The binder covers a mostly helical surface of its target, a DUF1428 domain-containing protein from an Anaerolineales bacterium. Acidic side chains lie toward one end of this patch, and small or nonpolar ones lead into a loop at the other. The binder is a nanobody, and both chains are numbered sequentially, without an antibody numbering scheme.

Target sequence: MFISIYIYRVPRENVDVFLRVQRDAAEIYRCWGAIDDVTFAPVSLEAKYGCAGFTGAFDIRDGEEVFIGVSSFHDRAHHDTVMAQVDRDERISELYEEVASLLDIGRVVRGEFERVERPGN

Starting nanobody: QVQLQESGGGLVQAGGSLRLSCAASGTISIIFRSGWYRQAPGKERELVAGITIFGGTKYADSVKGRFTISRDNAKNTVYLQMNSLKPEDTAVYYCAVRGQDRTRSYPLTIYWGQGTQVTVSS

This is the structural model for those sequences.
Amino acid sequence: MFISIYIYRVPRENVDVFLRVQRDAAEIYRCWGAIDDVTFAPVSLEAKYGCAGFTGAFDIRDGEEVFIGVSSFHDRAHHDTVMAQVDRDERISELYEEVASLLDIGRVVRGEFERVERPGN
Amino acid sequence: QVQLQESGGGLVQAGGSLRLSCAASGTISIIFRSGWYRQAPGKERELVAGITIFGGTKYADSVKGRFTISRDNAKNTVYLQMNSLKPEDTAVYYCAVRGQDRTRSYPLTIYWGQGTQVTVSS
């Protein structure tokens, strides 16, 4: 399994529009063959279990909400194949520019990760 | 405080080539879409070519196969390579950039160049 993760700090006044944009983008990702594209709302961001919280690790301004977007794929090759199509889709470009009109893209944090496999399976 | 510096226009014979450049400077931080528009006398301004942050390109039908848009993100510069030029390509060409300003991240703003003349003689 391969995932892309995006961490958004969204101004509260823009959350409804942001979530609509995420829903529209998710449909397009799935149509191009992503296993899924899901946006997660915050439940608990505080320090717990001796771990830092998001509130301690990120600069979360007053009036901002944290959301996480996760896209999932079978493996890196599947991700690369799907994203080659997604990145050329004008609808995705327009939706991304819409997100950039709702928040500071420079404060979005992203990464790509592979599932850790055990030897001999 | 965003400035677009356009260059590369001029007079060229039909069948010739020109390369337009547009360098963005000032408070612009992230460019999401860049493009070239043109306007001939007595006509409306039209999109010639565009390029997105993802590298997706778009061309007017009248220039497909002859014009190529590209960008250099390190220089915040967009280029238009114009080959096989025709008298019909004669126009003022305008660079346009949609992006974030360091002084105000959203909403996105569109910035326009002053225009550069391209004249194709027959």

In the starting complex, the binder's CDR1 and CDR2 loops meet the target between D87 and I105, while CDR3 reaches from E97 to L103 and across to P11. Every structure and effect described here comes from comparing computed models, and none has been measured. Each mutant is built on and compared with the reference, the best design so far, which is initially the starting nanobody.

The first mutant combines F32N and T52S. The binder's F32 lies against the target's Y96, E97, A100 and I105, while T52 only grazes S93. The predicted effect is strongly negative, and no reliable binding arrangement emerges. A small polar amide probably cannot replace a ring on this largely nonpolar patch, although T52S may contribute.

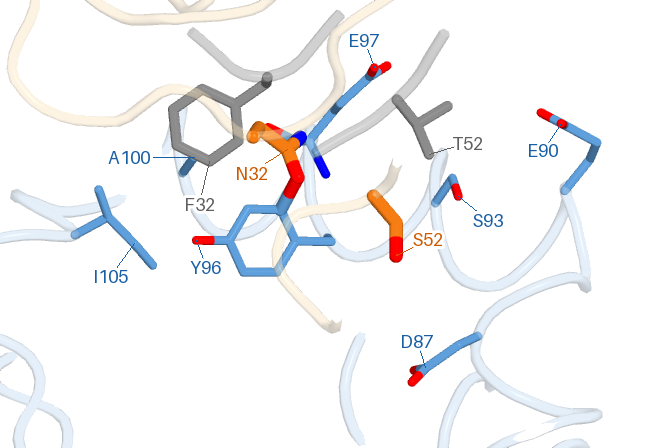
F32N and T52S near target S93, Y96, E97, A100 and I105, with old side chains gray, new ones orange and target residues blue. These views use one predicted model apiece and draw its polar contacts as dashes; the text follows the consensus of the predictions, so the two can differ.

Q100T and Y106R both alter CDR3. Q100 hydrogen-bonds to the target backbone at A100 and L103, and Y106 rests on P11, S101, L102 and L103. The pair is predicted to be harmful. T100 makes no lasting contact, R106 keeps only S101, and the binder's L108 loses A100. Reduced packing is a plausible cause.

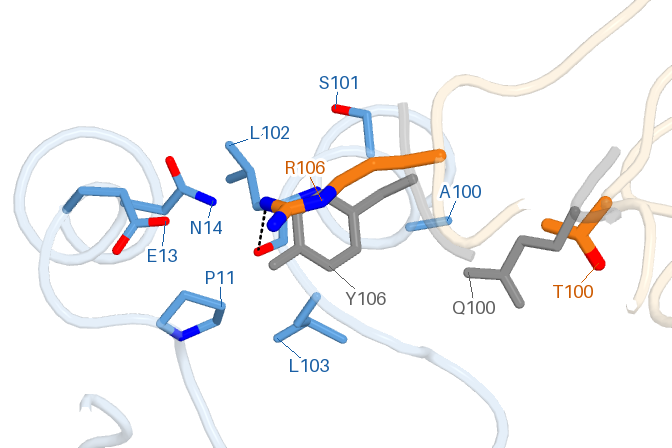
Q100T and Y106R with target P11, A100, S101, L102 and L103.

Next come G56A, at a CDR2 glycine with no consistent target contact, and R98K, at an arginine that forms a salt bridge with the target's E97. This mutant is predicted to be beneficial and becomes the reference. K98 keeps the bridge, and A56 brushes D87 and R88. The added methyl may steady CDR2, or lysine may fit better, but the contacts say little about which.

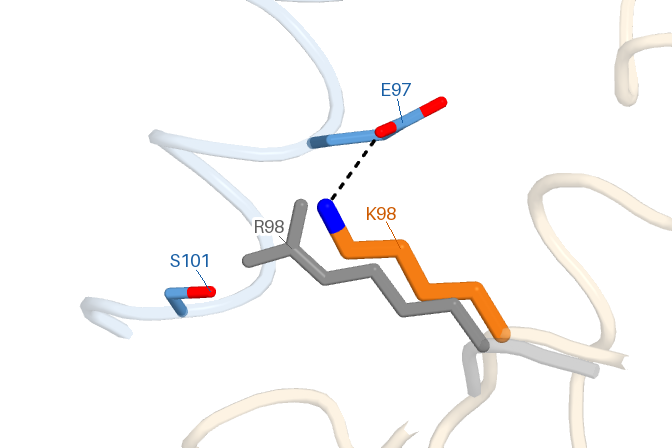
R98K beside target E97 and S101.

R33Y and F54K change a binder arginine that bridges to the target's E90 and E97, and a phenylalanine that sits against D87, S93 and Y96. Together they are predicted to be highly deleterious, leaving the binder's placement uncertain. Tyrosine cannot pair charges with the glutamates, and lysine lacks a flat packing face, so either could be responsible.

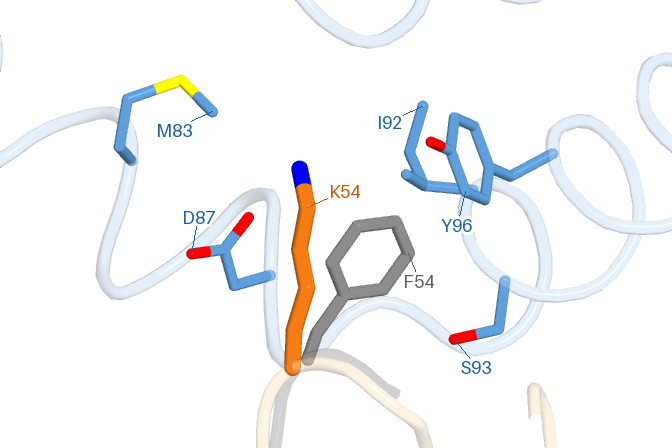
F54K, laid onto the reference's pose, with target D87, I92, S93 and Y96.

With K98Y and Y106H, the binder swaps the lysine paired with the target's E97 and the tyrosine covering S101, L102 and L103. The predicted effect is large and negative, and the complex cannot be modelled with confidence. Losing a positive charge beside E97 may matter, as may the smaller, more polar ring of histidine.

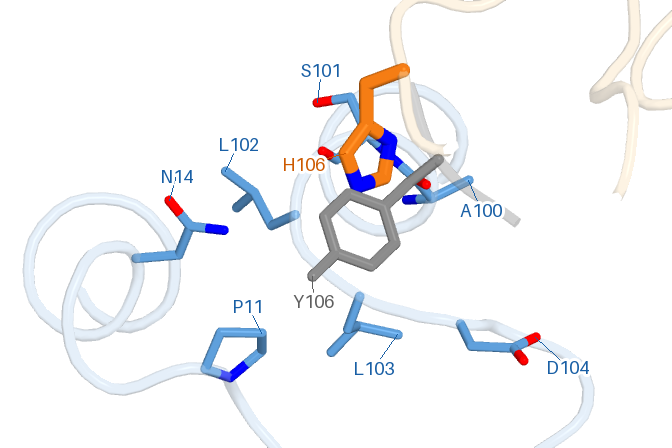
Y106H among target P11, S101, L102, L103 and D104.

Another mutant pairs I30F with Y106D. In the reference, I30 just reaches the target's I105 and G106, and Y106 lies over S101 to L103. This combination is predicted to be very harmful, with no dependable docking. Aspartate would bring a negative charge near the target's D104 while removing the ring, and the bulkier F30 could add to the problem.

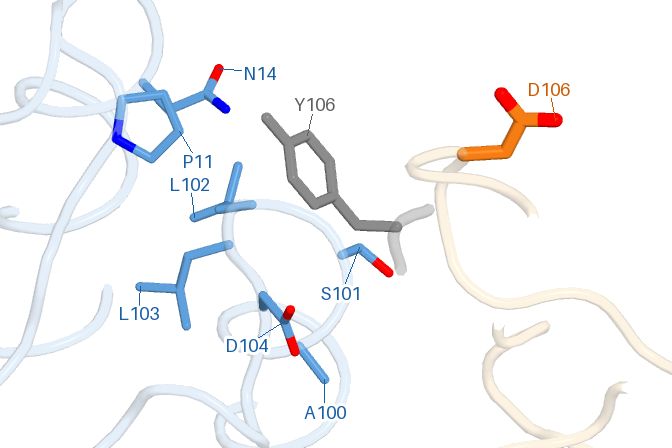
Y106D, laid onto the reference's pose, near target P11, S101, L102, L103 and D104.

R33Q and P107Y replace the arginine spanning the target's E90 and E97 and a CDR3 proline that touches S101. The pair is predicted to be strongly deleterious, and the binder finds no convincing position. Glutamine can hydrogen-bond but cannot form salt bridges, while removing proline may loosen the loop.

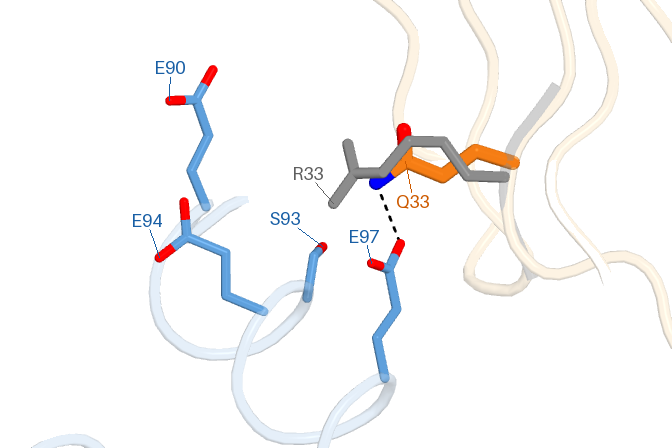
R33Q facing target E90, S93, E94 and E97.

K98R restores the original arginine at the salt bridge to E97, and Y106R again replaces the tyrosine on S101 to L103. The predicted effect is negative. R98 holds the bridge, R106 packs on the same three residues and hydrogen-bonds to the backbone of S101 and L102, and A56 settles against R88. However, the binder's Q100 loses its bond to L103, and its S105 lets go of D104. Arginine at 106 may shift the surrounding loop, though the return to R98 could also carry a cost.

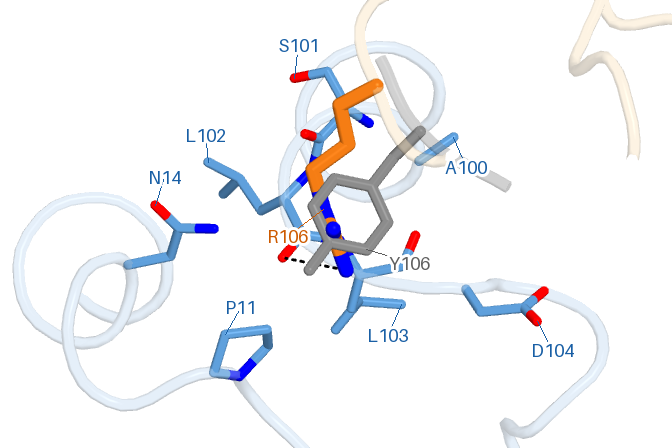
Y106R with target A100, S101, L102, L103 and D104.

R33K and F54L are chemically conservative changes to the arginine that binds E90 and E97 and the ring that meets D87, S93 and Y96. The mutant is predicted to be severely harmful, and its binding mode is unresolved. Charge and hydrophobicity are both retained, which suggests that shape matters at one or both sites: lysine lacks arginine's broad, forked tip, and leucine is not flat.

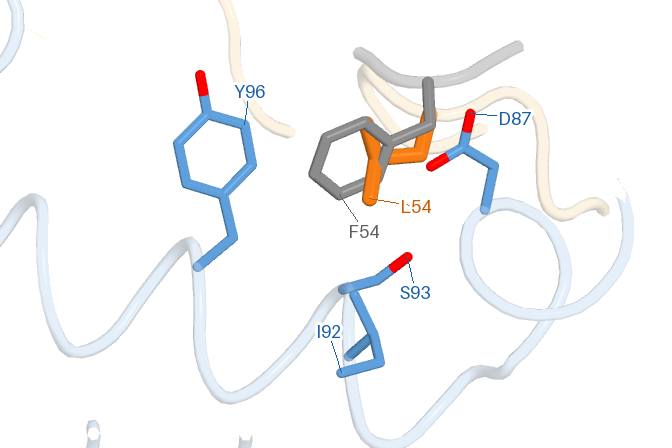
F54L beside target D87, I92, S93 and Y96.

F32H and T52N revisit the phenylalanine on the target's Y96, E97, A100 and I105, and the threonine at the edge of S93. A large negative effect is predicted, again without a trustworthy complex. Histidine is aromatic but may be too small or polar for this patch. Because T52 changes too, that explanation remains tentative.

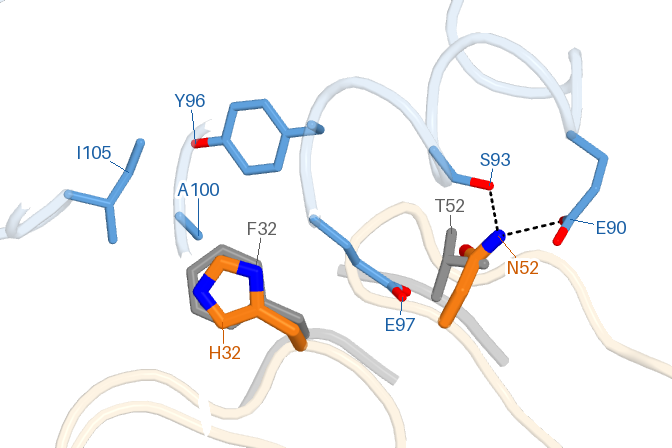
F32H and T52N near target S93, Y96, E97, A100 and I105.

In the mutant carrying F54I and S105T, the original phenylalanine contacts D87, S93 and Y96, and the original serine both touches and hydrogen-bonds to the target's D104. These changes are predicted to be highly deleterious. I54 keeps only D87, and T105 stays against D104 without the hydrogen bond. The branched isoleucine probably cannot cover the helix as the ring does.

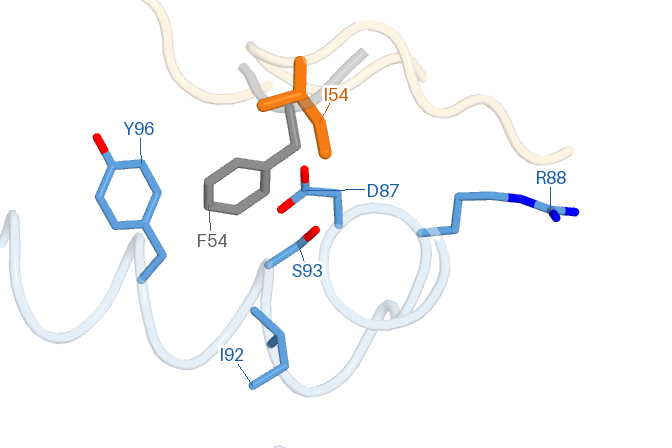
F54I with target D87, I92, S93 and Y96.

Q100N and S105A shorten two CDR3 side chains that make hydrogen bonds, Q100 to the backbone of A100 and L103, and S105 to D104. The predicted effect is positive, and both changes enter the reference. N100 only skims the target's I105, while A105 still packs against D104. The contacts do not explain the gain, but they show that these hydrogen bonds are dispensable in the model. Such bonds may barely repay the cost of displacing water.

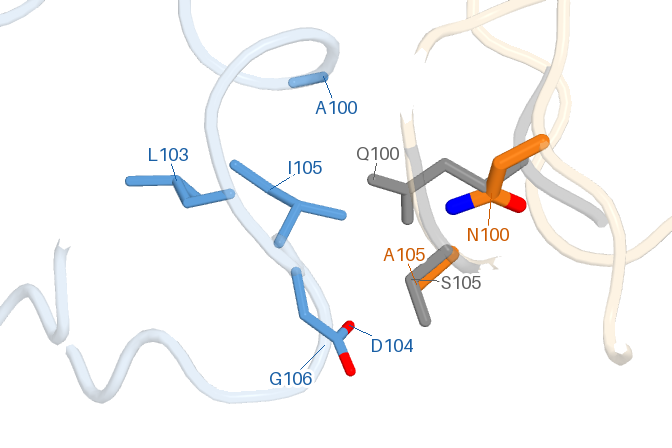
Q100N and S105A near target A100, L103, D104 and I105.

A105P changes that new alanine beside D104, and T109Y changes a threonine that makes no regular contact with the target. The pair is predicted to be helpful, so it too is carried forward. P105 still leans on D104, and Y109 stays clear of the target. Proline restricts the backbone and may hold CDR3 in a suitable shape, though an indirect contribution from Y109 is equally possible.

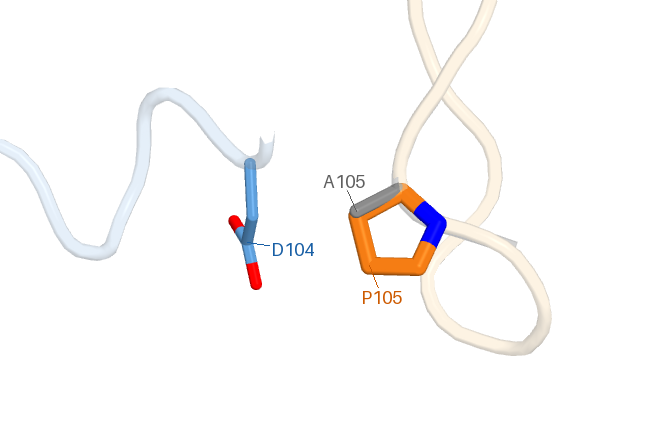
A105P next to target D104.

R33G and P105L replace the arginine paired with E90 and E97 and the proline against D104. The predicted effect is sharply negative, and no credible arrangement is found. Glycine removes both salt bridges and frees the CDR1 backbone, while leucine gives up proline's constraint on CDR3. Either could unsettle the interface.

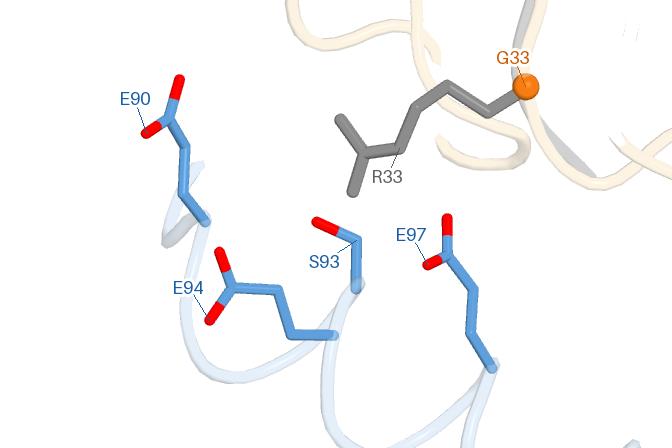
R33G with target E90, S93, E94 and E97.

F54Y adds a hydroxyl to the ring on D87, S93 and Y96. Its partner, L108I, reshapes a leucine that packs on E97 and A100 and whose backbone hydrogen-bonds to S101. The mutant is predicted to be very harmful. Y54 no longer touches S93, and I108 keeps its packing but loses the hydrogen bond. The hydroxyl may displace the ring, or branching close to the backbone may distort CDR3.

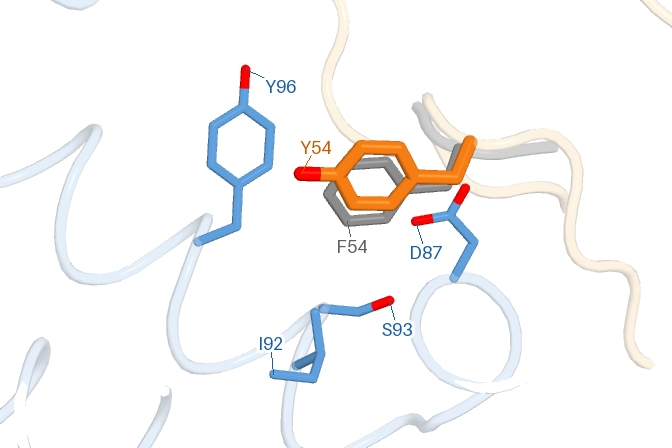
F54Y against target D87, I92, S93 and Y96.

P107D and Y109N alter the proline touching the target's S101 and the tyrosine that stays off the interface. Together they are predicted to be deleterious. Neither new residue holds a target contact, and although I30 now packs on I105, both Y106's contact and L108's backbone bond with S101 disappear. These losses in unchanged neighbors suggest that the loop has shifted, perhaps because P107 supports its shape.

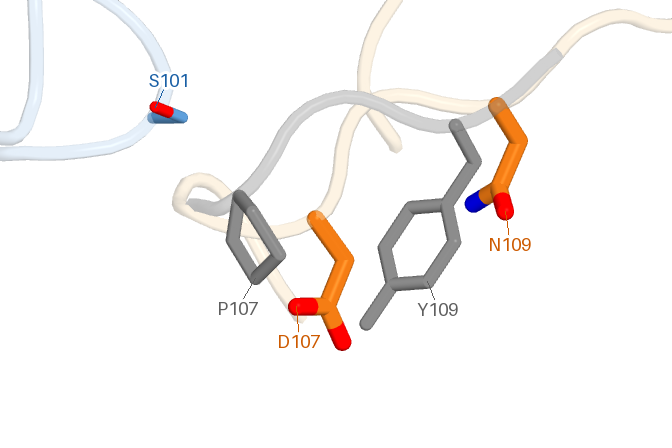
P107D and Y109N with target S101.

K98H and Y106L change the lysine bridging to E97 and a tyrosine that, in this reference, spans P11 and S101 through D104. The predicted effect is strongly negative. H98 hardly reaches E97, and L106 retains only S101 and L103. P107 and L108 lose their hold on S101, and L108 also leaves E97. New contacts from I30 to I105 and from T52 to S93, including a hydrogen bond, do not compensate. A mostly uncharged histidine and a smaller leucine probably both leave CDR3 less well seated.

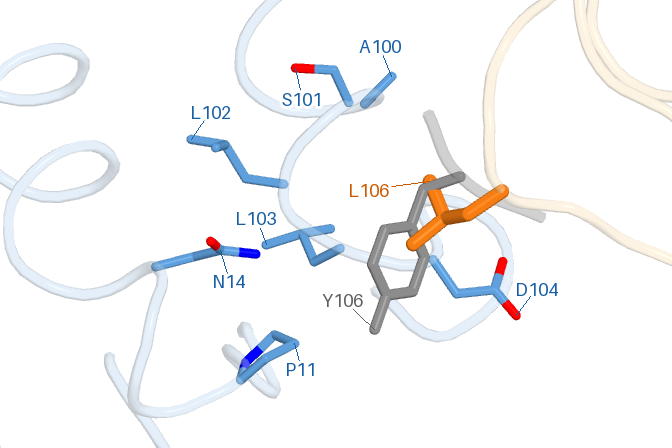
Y106L among target P11, S101, L102, L103 and D104.

F32L and Y106A remove two rings, one on Y96, E97, A100 and I105, the other on P11 and S101 through D104. This mutant is predicted to be severely deleterious. L32 keeps three partners but loses I105, which I30 picks up, and A106 scarcely touches S101. P107's contact and L108's backbone bond with S101 also vanish. The likely cause is lost packing area, most visibly at 106.

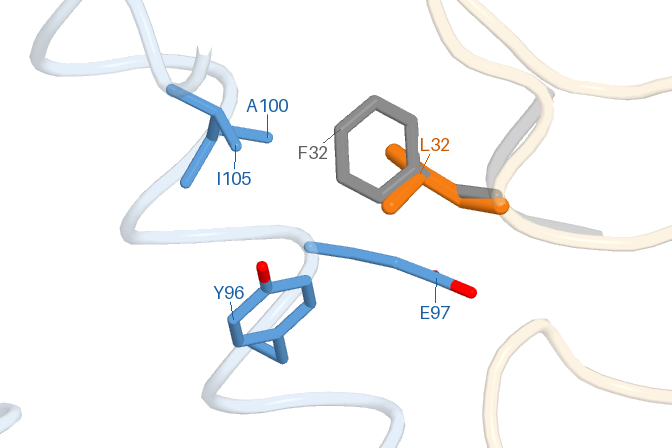
F32L with target Y96, E97, A100 and I105.

The best design overall carries G56A, R98K, Q100N, S105P and T109Y. Its predicted interface is far better than that of the starting nanobody and is modelled with confidence.

Final nanobody: QVQLQESGGGLVQAGGSLRLSCAASGTISIIFRSGWYRQAPGKERELVAGITIFGATKYADSVKGRFTISRDNAKNTVYLQMNSLKPEDTAVYYCAVKGNDRTRPYPLYIYWGQGTQVTVSS

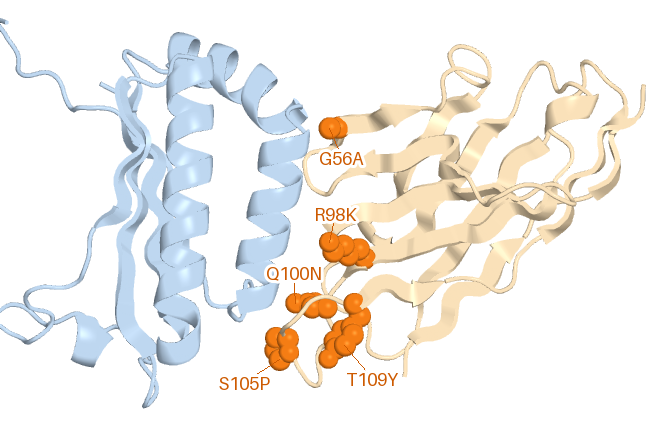
The whole final complex, with the target pale blue, the binder pale orange and side chains that differ from the start as orange spheres.

For this target, the predictions favor three aromatic side chains on the binder: phenylalanine at 32 over Y96, E97, A100 and I105, phenylalanine at 54 over D87, S93 and Y96, and tyrosine at 106 across P11 and S101 through D104. They also favor positive charges facing the glutamates, with arginine at 33 spanning E90 and E97 and lysine at 98 meeting E97. Around these, I53 packs on Y96, prolines at 105 and 107 may shape CDR3, and leucine at 108 covers E97 and A100 while its backbone bonds to S101.

The predictions argue against replacing the three rings or R33, even conservatively, against an uncharged residue at 98, and against aspartate at 106 or 107. Since every mutant carries two changes, these preferences are inferred from patterns and not isolated one by one. The modelled gains come from changes at the margins and in CDR3 that preserve the central packing and salt bridges, and they require no side-chain hydrogen bonds from positions 100 or 105.